# A minibinder against YceD

The target was the large ribosomal RNA subunit accumulation protein YceD from Piscirickettsiaceae, possibly a single domain of it.

Target sequence: MFDKLPDLIDPVYSAQHNKQFVARVNQARFPRLKEQLVSAENDVEVNVQFYYHKQFKMHAFDLQLKTVFVLECQRSLKPFDYPVTSSVTGVFVESAALAEDLPSEVEVYELLEEKISLIELIEDELLLNIPLAAINDQSEMAYDNQLEDEEASLEVDELEKKENPFAVLQGLKNNPN

Starting design: MSELARLVLRRLRLMFSEDWASDPEEDEDGRPIVRLYRRRPGERNVVRSRKRFARRLRRRAEGRVRIEVIEVR

A model of the two together, with the target as the first chain:
């Protein structure tokens, strides 16, 4: 499975034909996203299904994203991994007024032309998944984030270079004493 | 002005590069508010609903920051 997403798609045509795009796209392909990450080495797993939504009577898409952001912790200033899994439903309308009564979690895209950039649509969702305050959860909640923070903890220990790794309070995940 | 409101502003500017967002202010009730102005029509083939996107971002701020969308020509 490769990173070939079309540049421009016709969302009405795609929804009428139940088009599906499944790809793995390098984070560096997203210009606004990569400027927000410590590194853009990871891939984004993308699954977008276009369809006609019978209840809303609108052309729609379901987008599923999975990736790992490398972010800088605002507290420690060290990099950490931030896993992202996101699912969103959106609809395409000629006017946003037509979608005022839809559920608030449904994204509404007002079509100005026949084709849209799929990369930009995906990037917008990725950007929303960047936490407002990037803090490595290990410093606040030790047990549930232990697997996620193991890689970040190793990098943090390297920077501190104290006498031993277990002198670091986070190295006491089994015991905060 | 709250630090959370500044983080919201930064995200709005990242998401809506063609729009203008004010510095964080306080409304008449003292709550932090960020106003999002549209400075000119976008260059995109599609325009995302700013109100719904602001609602998603407001939820990430746990409702502590008000986001108001103001249409400007």
């Amino acid at each position: 499975m490769f990173d070939k997403l079309p540049d421009l798609i016709d969302p009405v045509y795609s929804a009428q034909h139940n088009k599906q795009f499944v790809a793995r796209v390098n984070q560096a392909r997203f210009p606004r996203l990569k400027e927000q990450l410590v590194s853009a080495e990871n891939d984004v797993e993308v699954n977008v299904q276009f369809y006609y939504h019978k209840q809303f009577k609108m052309h729609a898409f379901d987008l599923q994203l999975k990736t790992v952001f490398v972010l800088e912790c605002q507290r420690s200033l060290k990099p950490f991994d931030y896993p992202v899994t996101s699912s969103v439903t959106g609809v395409f309308v000629e006017s946003a007024a037509l979608a005022e009564d839809l559920p608030s979690e449904v994204e509404v895209y007002e079509l100005l032309e026949e084709k849209i950039s799929l990369i930009e649509l995906i990037e917008d969702e990725l950007l929303l998944n960047i936490p407002l305050a990037a803090i490595n959860d290990q410093s606040e909640m030790a047990y549930d984030n232990q697997l996620e923070d193991e890689e970040a903890s190793l990098e943090v220990d390297e920077l501190e270079k104290k006498e031993n790794p277990f002198a670091v309070l986070q190295g006491l995940k089994n015991n905060p004493n | 002005m709250s630090e959370l409101a500044r983080l919201v502003l930064r995200r709005l500017r990242l998401m809506f590069s063609e729009d203008w967002a004010s510095d964080p202010e306080e409304d008449e009730d003292g709550r932090p508010i960020v106003r999002l102005y549209r400075r000119r029509p976008g260059e995109r083939n599609v325009v995302r609903s700013r109100k719904r996107f602001a609602r998603r971002l407001r939820r990430r701020a746990e409702g502590r920051v008000r986001i108001e969308v103001i249409e400007v020509r």

All structures and binding changes described here came from computation, and none was measured in the laboratory.

The 73-residue binder met the target with two helices and a strand. From its first helix, Arg11 hydrogen-bonded to the backbone of target Leu127, Ile130 and Pro131. Its third strand and the flanking loop residues paired with the target backbone from Val108 to Glu113. Its second helix lay against target Leu128 and neighboring acidic residues. Each step was compared with the working design, the best found up to that point.

1. Following Arg60Met, the binder was predicted to bind more strongly. In the second helix, the arginine had hydrogen-bonded to the backbone of target Leu128, whereas methionine packed against target Pro131 and Leu132. Binder Leu57 moved its contact from Leu132 to Leu128, and binder Arg48 lost its salt bridge to target Asp124. A flexible, nonpolar side chain probably suited this hydrophobic patch better than a charge. The mutation was kept.

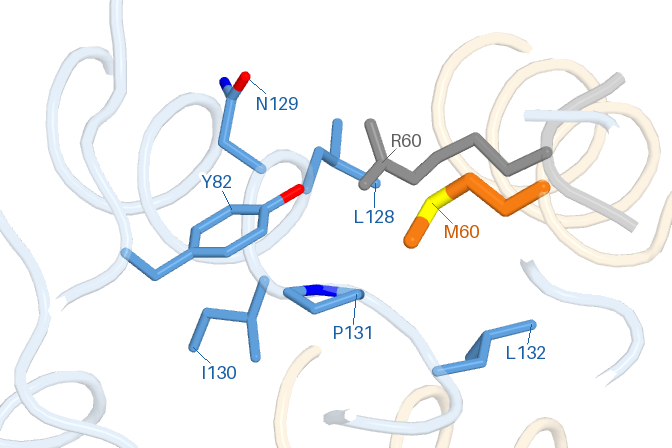
Arg60Met beside target Leu128, Pro131 and Leu132, with the old side chain gray, the new one orange and target residues blue. Dashes in these pictures mark polar contacts in a single prediction; the text counts only contacts that most of the models share.

2. Arg52Val left the modelled hold on the target about as it was. This second-helix arginine had formed a salt bridge with target Glu107 and a hydrogen bond to Tyr109, while valine simply rested against Glu107 and Val108. The polar contacts seemed dispensable, or the new packing offset their loss. The working design retained arginine.

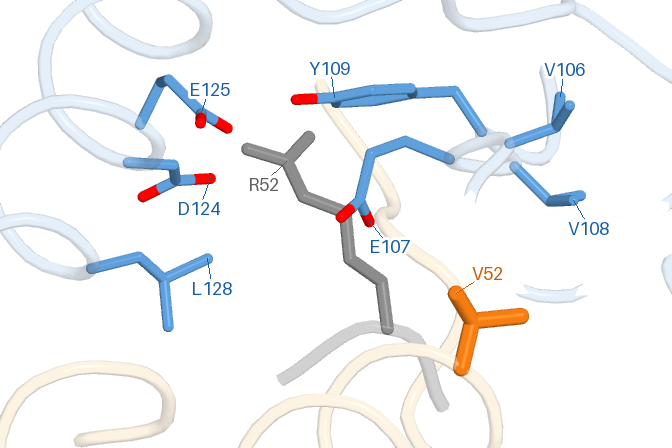
Arg52Val with target Glu107, Val108 and Tyr109.

3. When Leu4His was made, predicted recognition of the target deteriorated. Both side chains, near the start of the first helix, only grazed target Leu132, so the contacts did not explain the loss. Histidine's weaker helix propensity may have contributed. Leucine stayed.

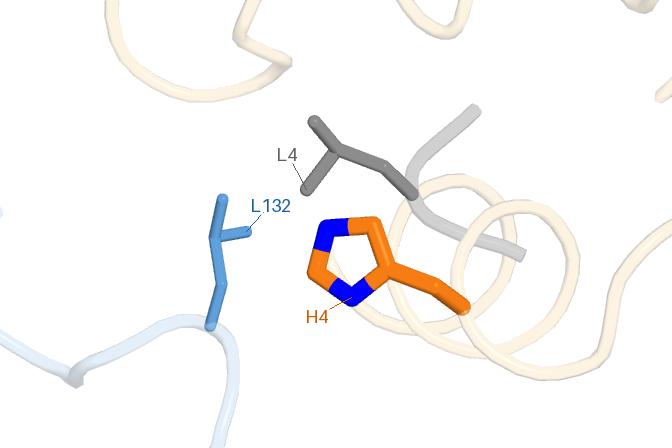
Leu4His near target Leu132.

4. Carrying Leu14Tyr, the binder was expected to bind worse than the working design. Leucine, in the first helix, had packed against target Arg32, Gln36 and Leu127. Tyrosine kept only the Gln36 contact and the pose shifted, suggesting that the ring was too bulky for the site. The mutation was dropped.

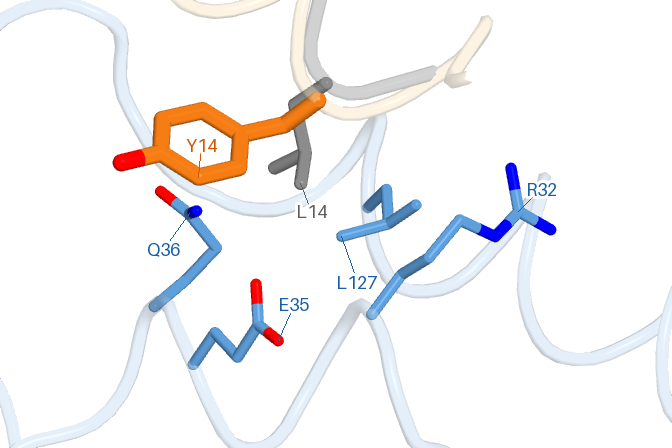
Leu14Tyr among target Arg32, Glu35, Gln36 and Leu127.

5. The Leu14Ser mutation largely spared predicted affinity. Serine merely brushed target Arg32 and Gln36 and did not reach Leu127, and binder Leu57 lost its contact with target Leu128. Leucine's packing thus appeared to add little, and the position tolerated a smaller side chain more readily than a larger one. With nothing gained, Leu14 remained.

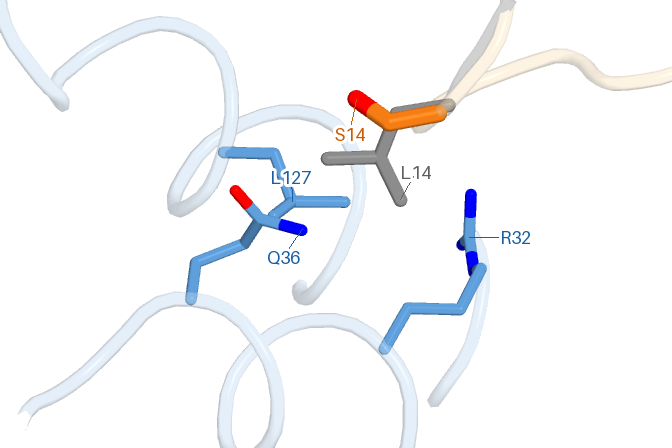
Leu14Ser with target Arg32, Gln36 and Leu127.

6. Once Arg56Leu was introduced, the design became a weaker binder in the model. Leucine preserved this second-helix position's packing on target Leu128 but could not replace the salt bridges to Glu107 and Glu125. Arginine, which offers both an aliphatic stem and a charged tip, probably mattered here for its charge. It was retained.

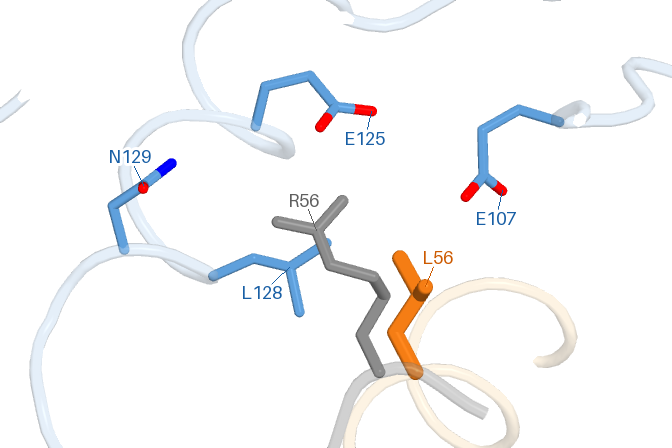
Arg56Leu with target Glu107, Glu125 and Leu128.

7. Following Phe53Val, the binder was predicted to bind much more strongly. The phenylalanine, also in the second helix, had pressed against target Asp124 and Leu128, whereas valine only skimmed Leu128. The pose shifted, and binder Arg56 gained packing against target Glu107. The ring may have propped the partners apart or crowded the aspartate's charge, so that removing it let the binder settle. Val53 joined the working design.

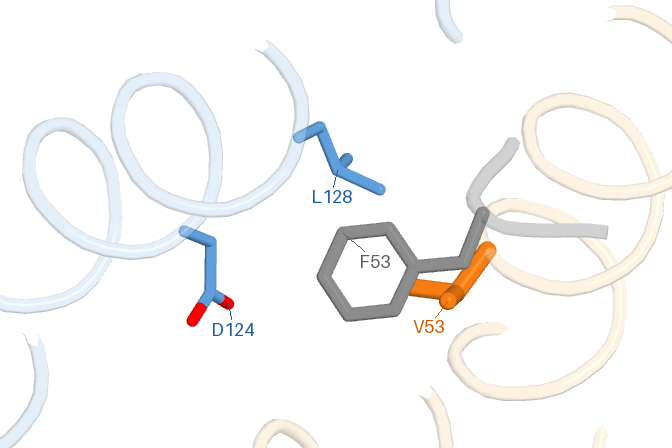
Phe53Val facing target Asp124 and Leu128.

8. Leu14Phe left the computed hold on the target looser. Leucine now touched target Gln36 and Leu127, and phenylalanine reached Arg32 and Glu35 as well. The pose shifted, and binder Arg52 gained a salt bridge to target Glu125. The added contacts brought no net benefit, and the result again suggested that an aromatic ring fitted poorly here. The mutation was discarded.

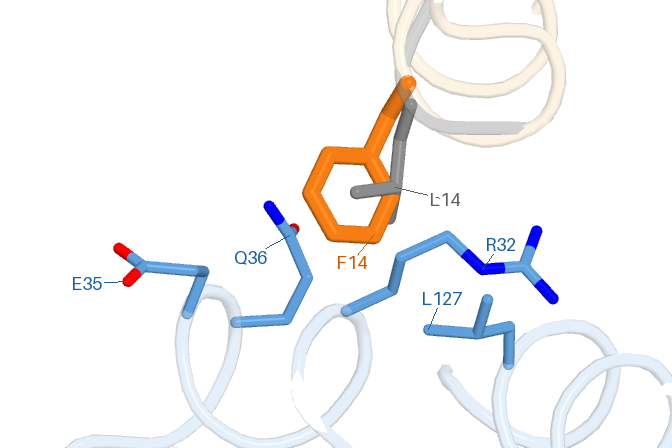
Leu14Phe among target Arg32, Glu35, Gln36 and Leu127.

9. When Arg48His was made, predicted recognition improved. This third-strand arginine no longer had any stable contact with the target. Histidine packed against target Tyr109 and hydrogen-bonded to Glu107, Tyr109 and Asp124, so a compact polar ring seemed to fit where a long side chain had not. As the pose shifted, binder Val8 reached target Leu132, while binder Arg44 and Arg52 gave up salt bridges to target Glu113 and Glu107, respectively. His48 was carried forward.

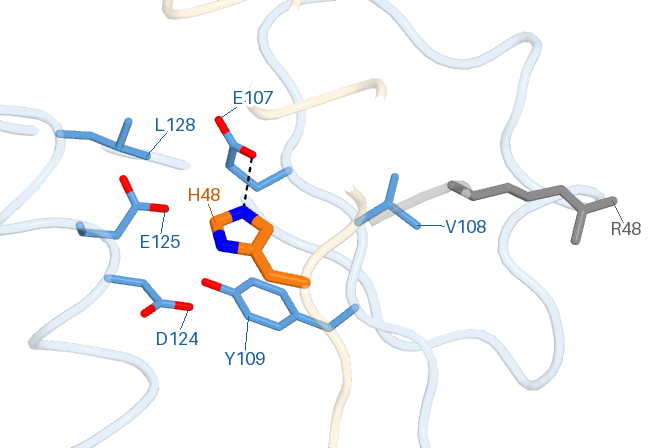
Arg48His with target Glu107, Tyr109 and Asp124, the old binder laid onto the new pose.

10. Carrying Arg44His, the binder was expected to bind worse than the working design. Although close to the like charge of target Arg32, this loop arginine had formed salt bridges with Glu120 and Asp124. Histidine lost both and made only glancing contact with Leu112 and Glu113. The pose shifted, and binder Asn45 lost its backbone pairing with those two residues. Arginine's reach and charge probably anchored the loop, and it stayed.

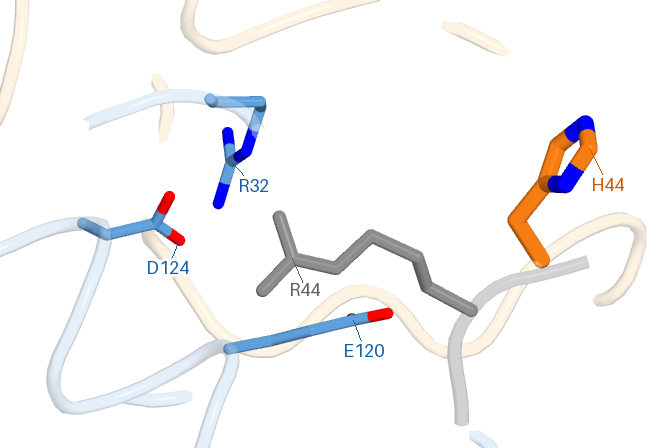
Arg44His with target Arg32, Glu120 and Asp124.

11. The Lys51Tyr mutation severely compromised predicted affinity. The second-helix lysine had only just reached target Glu100, and tyrosine found no lasting partner. The pose shifted, and binder Leu7 and Val8 lost their packing on target Ala133 and Leu132. Removing a positive charge near an acidic surface may have contributed, but so faint a contact did not account for so large a loss. Lysine was retained.

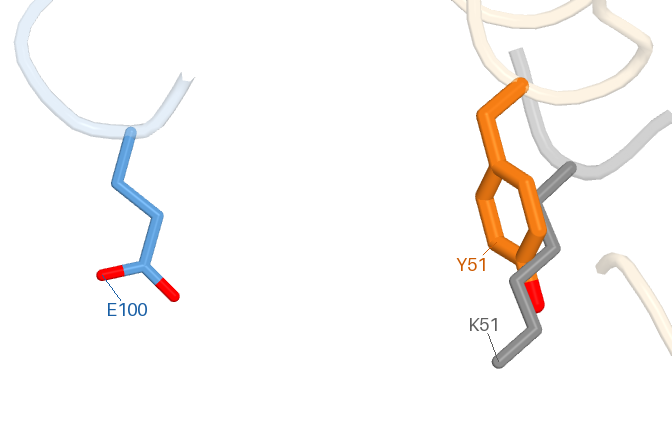
Lys51Tyr near target Glu100.

12. Once Arg52Lys was introduced, the modelled binder became neither appreciably tighter nor weaker. Arginine now hydrogen-bonded to the backbone of target Ala99, Glu100, Leu102, Pro103 and Val106. Lysine bonded to the backbone of Pro103, Ser104 and Val106 and still packed against Val108. Together with the earlier valine result, this suggested a permissive position whose hydrogen bonds were not decisive. Arg52 remained.

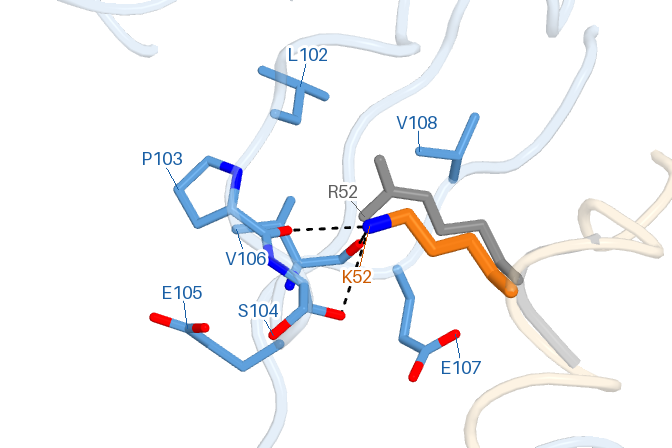
Arg52Lys along the target segment from Leu102 to Val108.

13. Following Pro41Glu, the binder was predicted to bind more strongly. The loop proline had lightly touched target Leu112, and glutamate made no persistent contact. Elsewhere, binder Met60 regained its packing on target Pro131, and binder Leu7 lost contact with target Ala133. These changes offered no clear explanation, although removing proline may have relaxed the loop leading into the third strand. The mutation was kept.

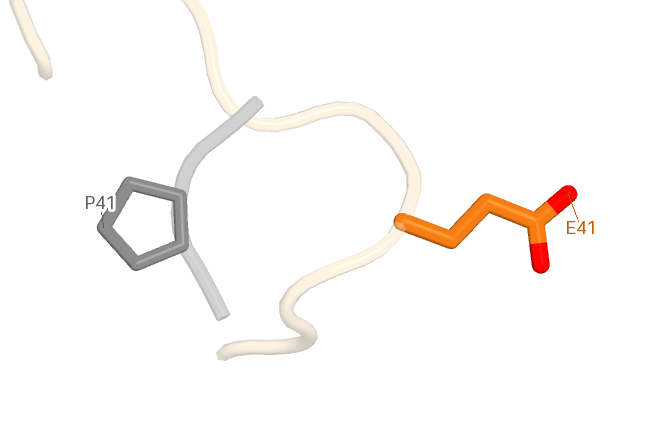
Pro41Glu, with the old binder laid onto the new pose and no target residue close enough to be drawn.

14. Asn45Thr left the computed hold on the target far looser. Just before the third strand, asparagine had paired its backbone with target Leu112 and Glu113, hydrogen-bonded to the Lys115 backbone and packed against Glu113 and Ile116. Threonine kept only a faint contact with Glu113. The pose shifted, and binder Val46 came away from target Tyr109 and Leu111. Asparagine adopts backbone conformations that β-branched threonine disfavors, which may explain the disruption. Asn45 stayed.

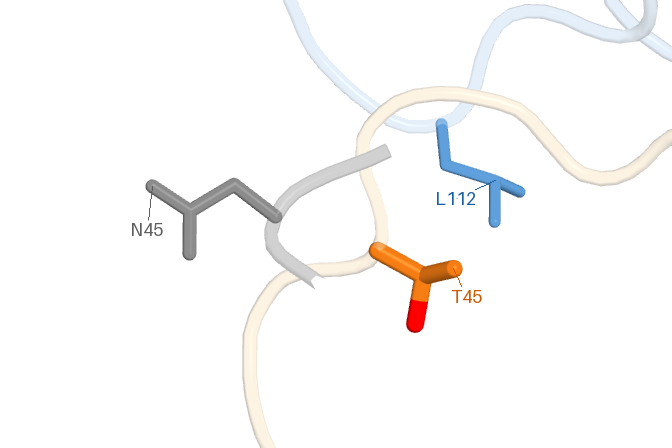
Asn45Thr near target Leu112, the old binder laid onto the new pose.

15. When Ser49Asp was made, predicted recognition deteriorated sharply. At the other end of the strand, serine had packed against target Val108 and formed a backbone hydrogen bond with it. Aspartate held no stable contact, and binder Met60 lost its packing on target Pro131. A negative charge was probably unwelcome against a nonpolar residue on an acidic surface. The mutation was rejected.

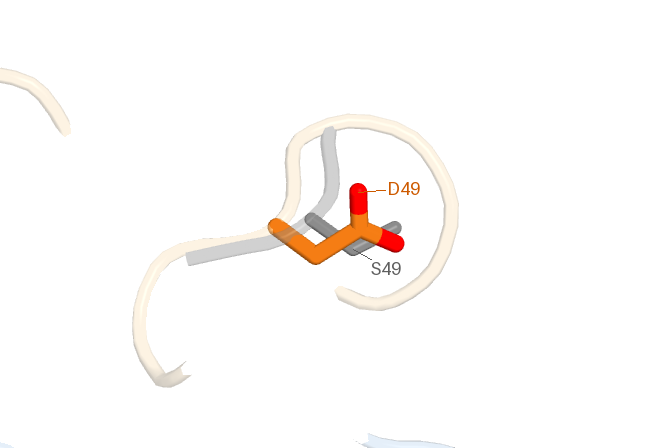
Ser49Asp, with the old binder laid onto the new pose and no target residue close enough to be drawn.

The best design overall carried Pro41Glu+Arg48His+Phe53Val+Arg60Met. It was predicted to bind far better than the starting design, with a confidently modelled interface.

Final design: MSELARLVLRRLRLMFSEDWASDPEEDEDGRPIVRLYRRREGERNVVHSRKRVARRLRRMAEGRVRIEVIEVR

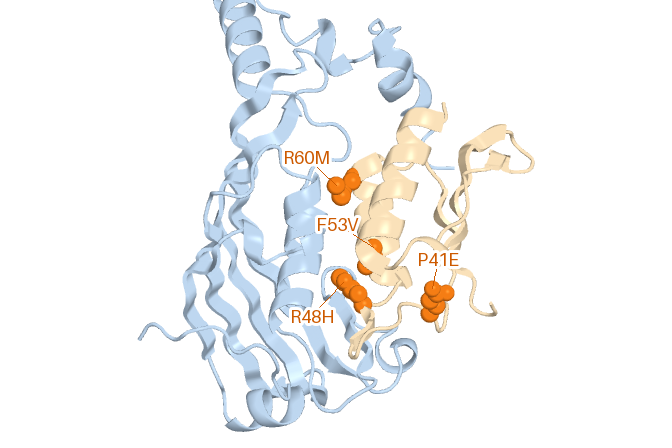
The final complex, with the target pale blue, the binder pale orange and the side chains that differ from the start as orange spheres.

## What the predictions favored

The predictions favored unbroken backbone pairing with target Val108 to Glu113, with binder Asn45 and Ser49 at its ends and a compact polar ring, His48, against target Tyr109. Long cationic side chains suited binder positions 44 and 56, facing the target's Glu120/Asp124 and Glu107/Glu125 pairs, and lysine was preferred to tyrosine at 51. Nonpolar residues suited the rest: a small one at 53 beside target Leu128, methionine at 60 on target Pro131 and Leu132, and leucine at 4. Binder Arg11 also gripped the target backbone, although it was never varied. Position 52 was tolerant, and glutamate outperformed proline at 41.

The models argued against aromatic bulk at binder positions 14 and 53, threonine at 45, aspartate at 49, and removal of the positive charges at 44, 51 and 56.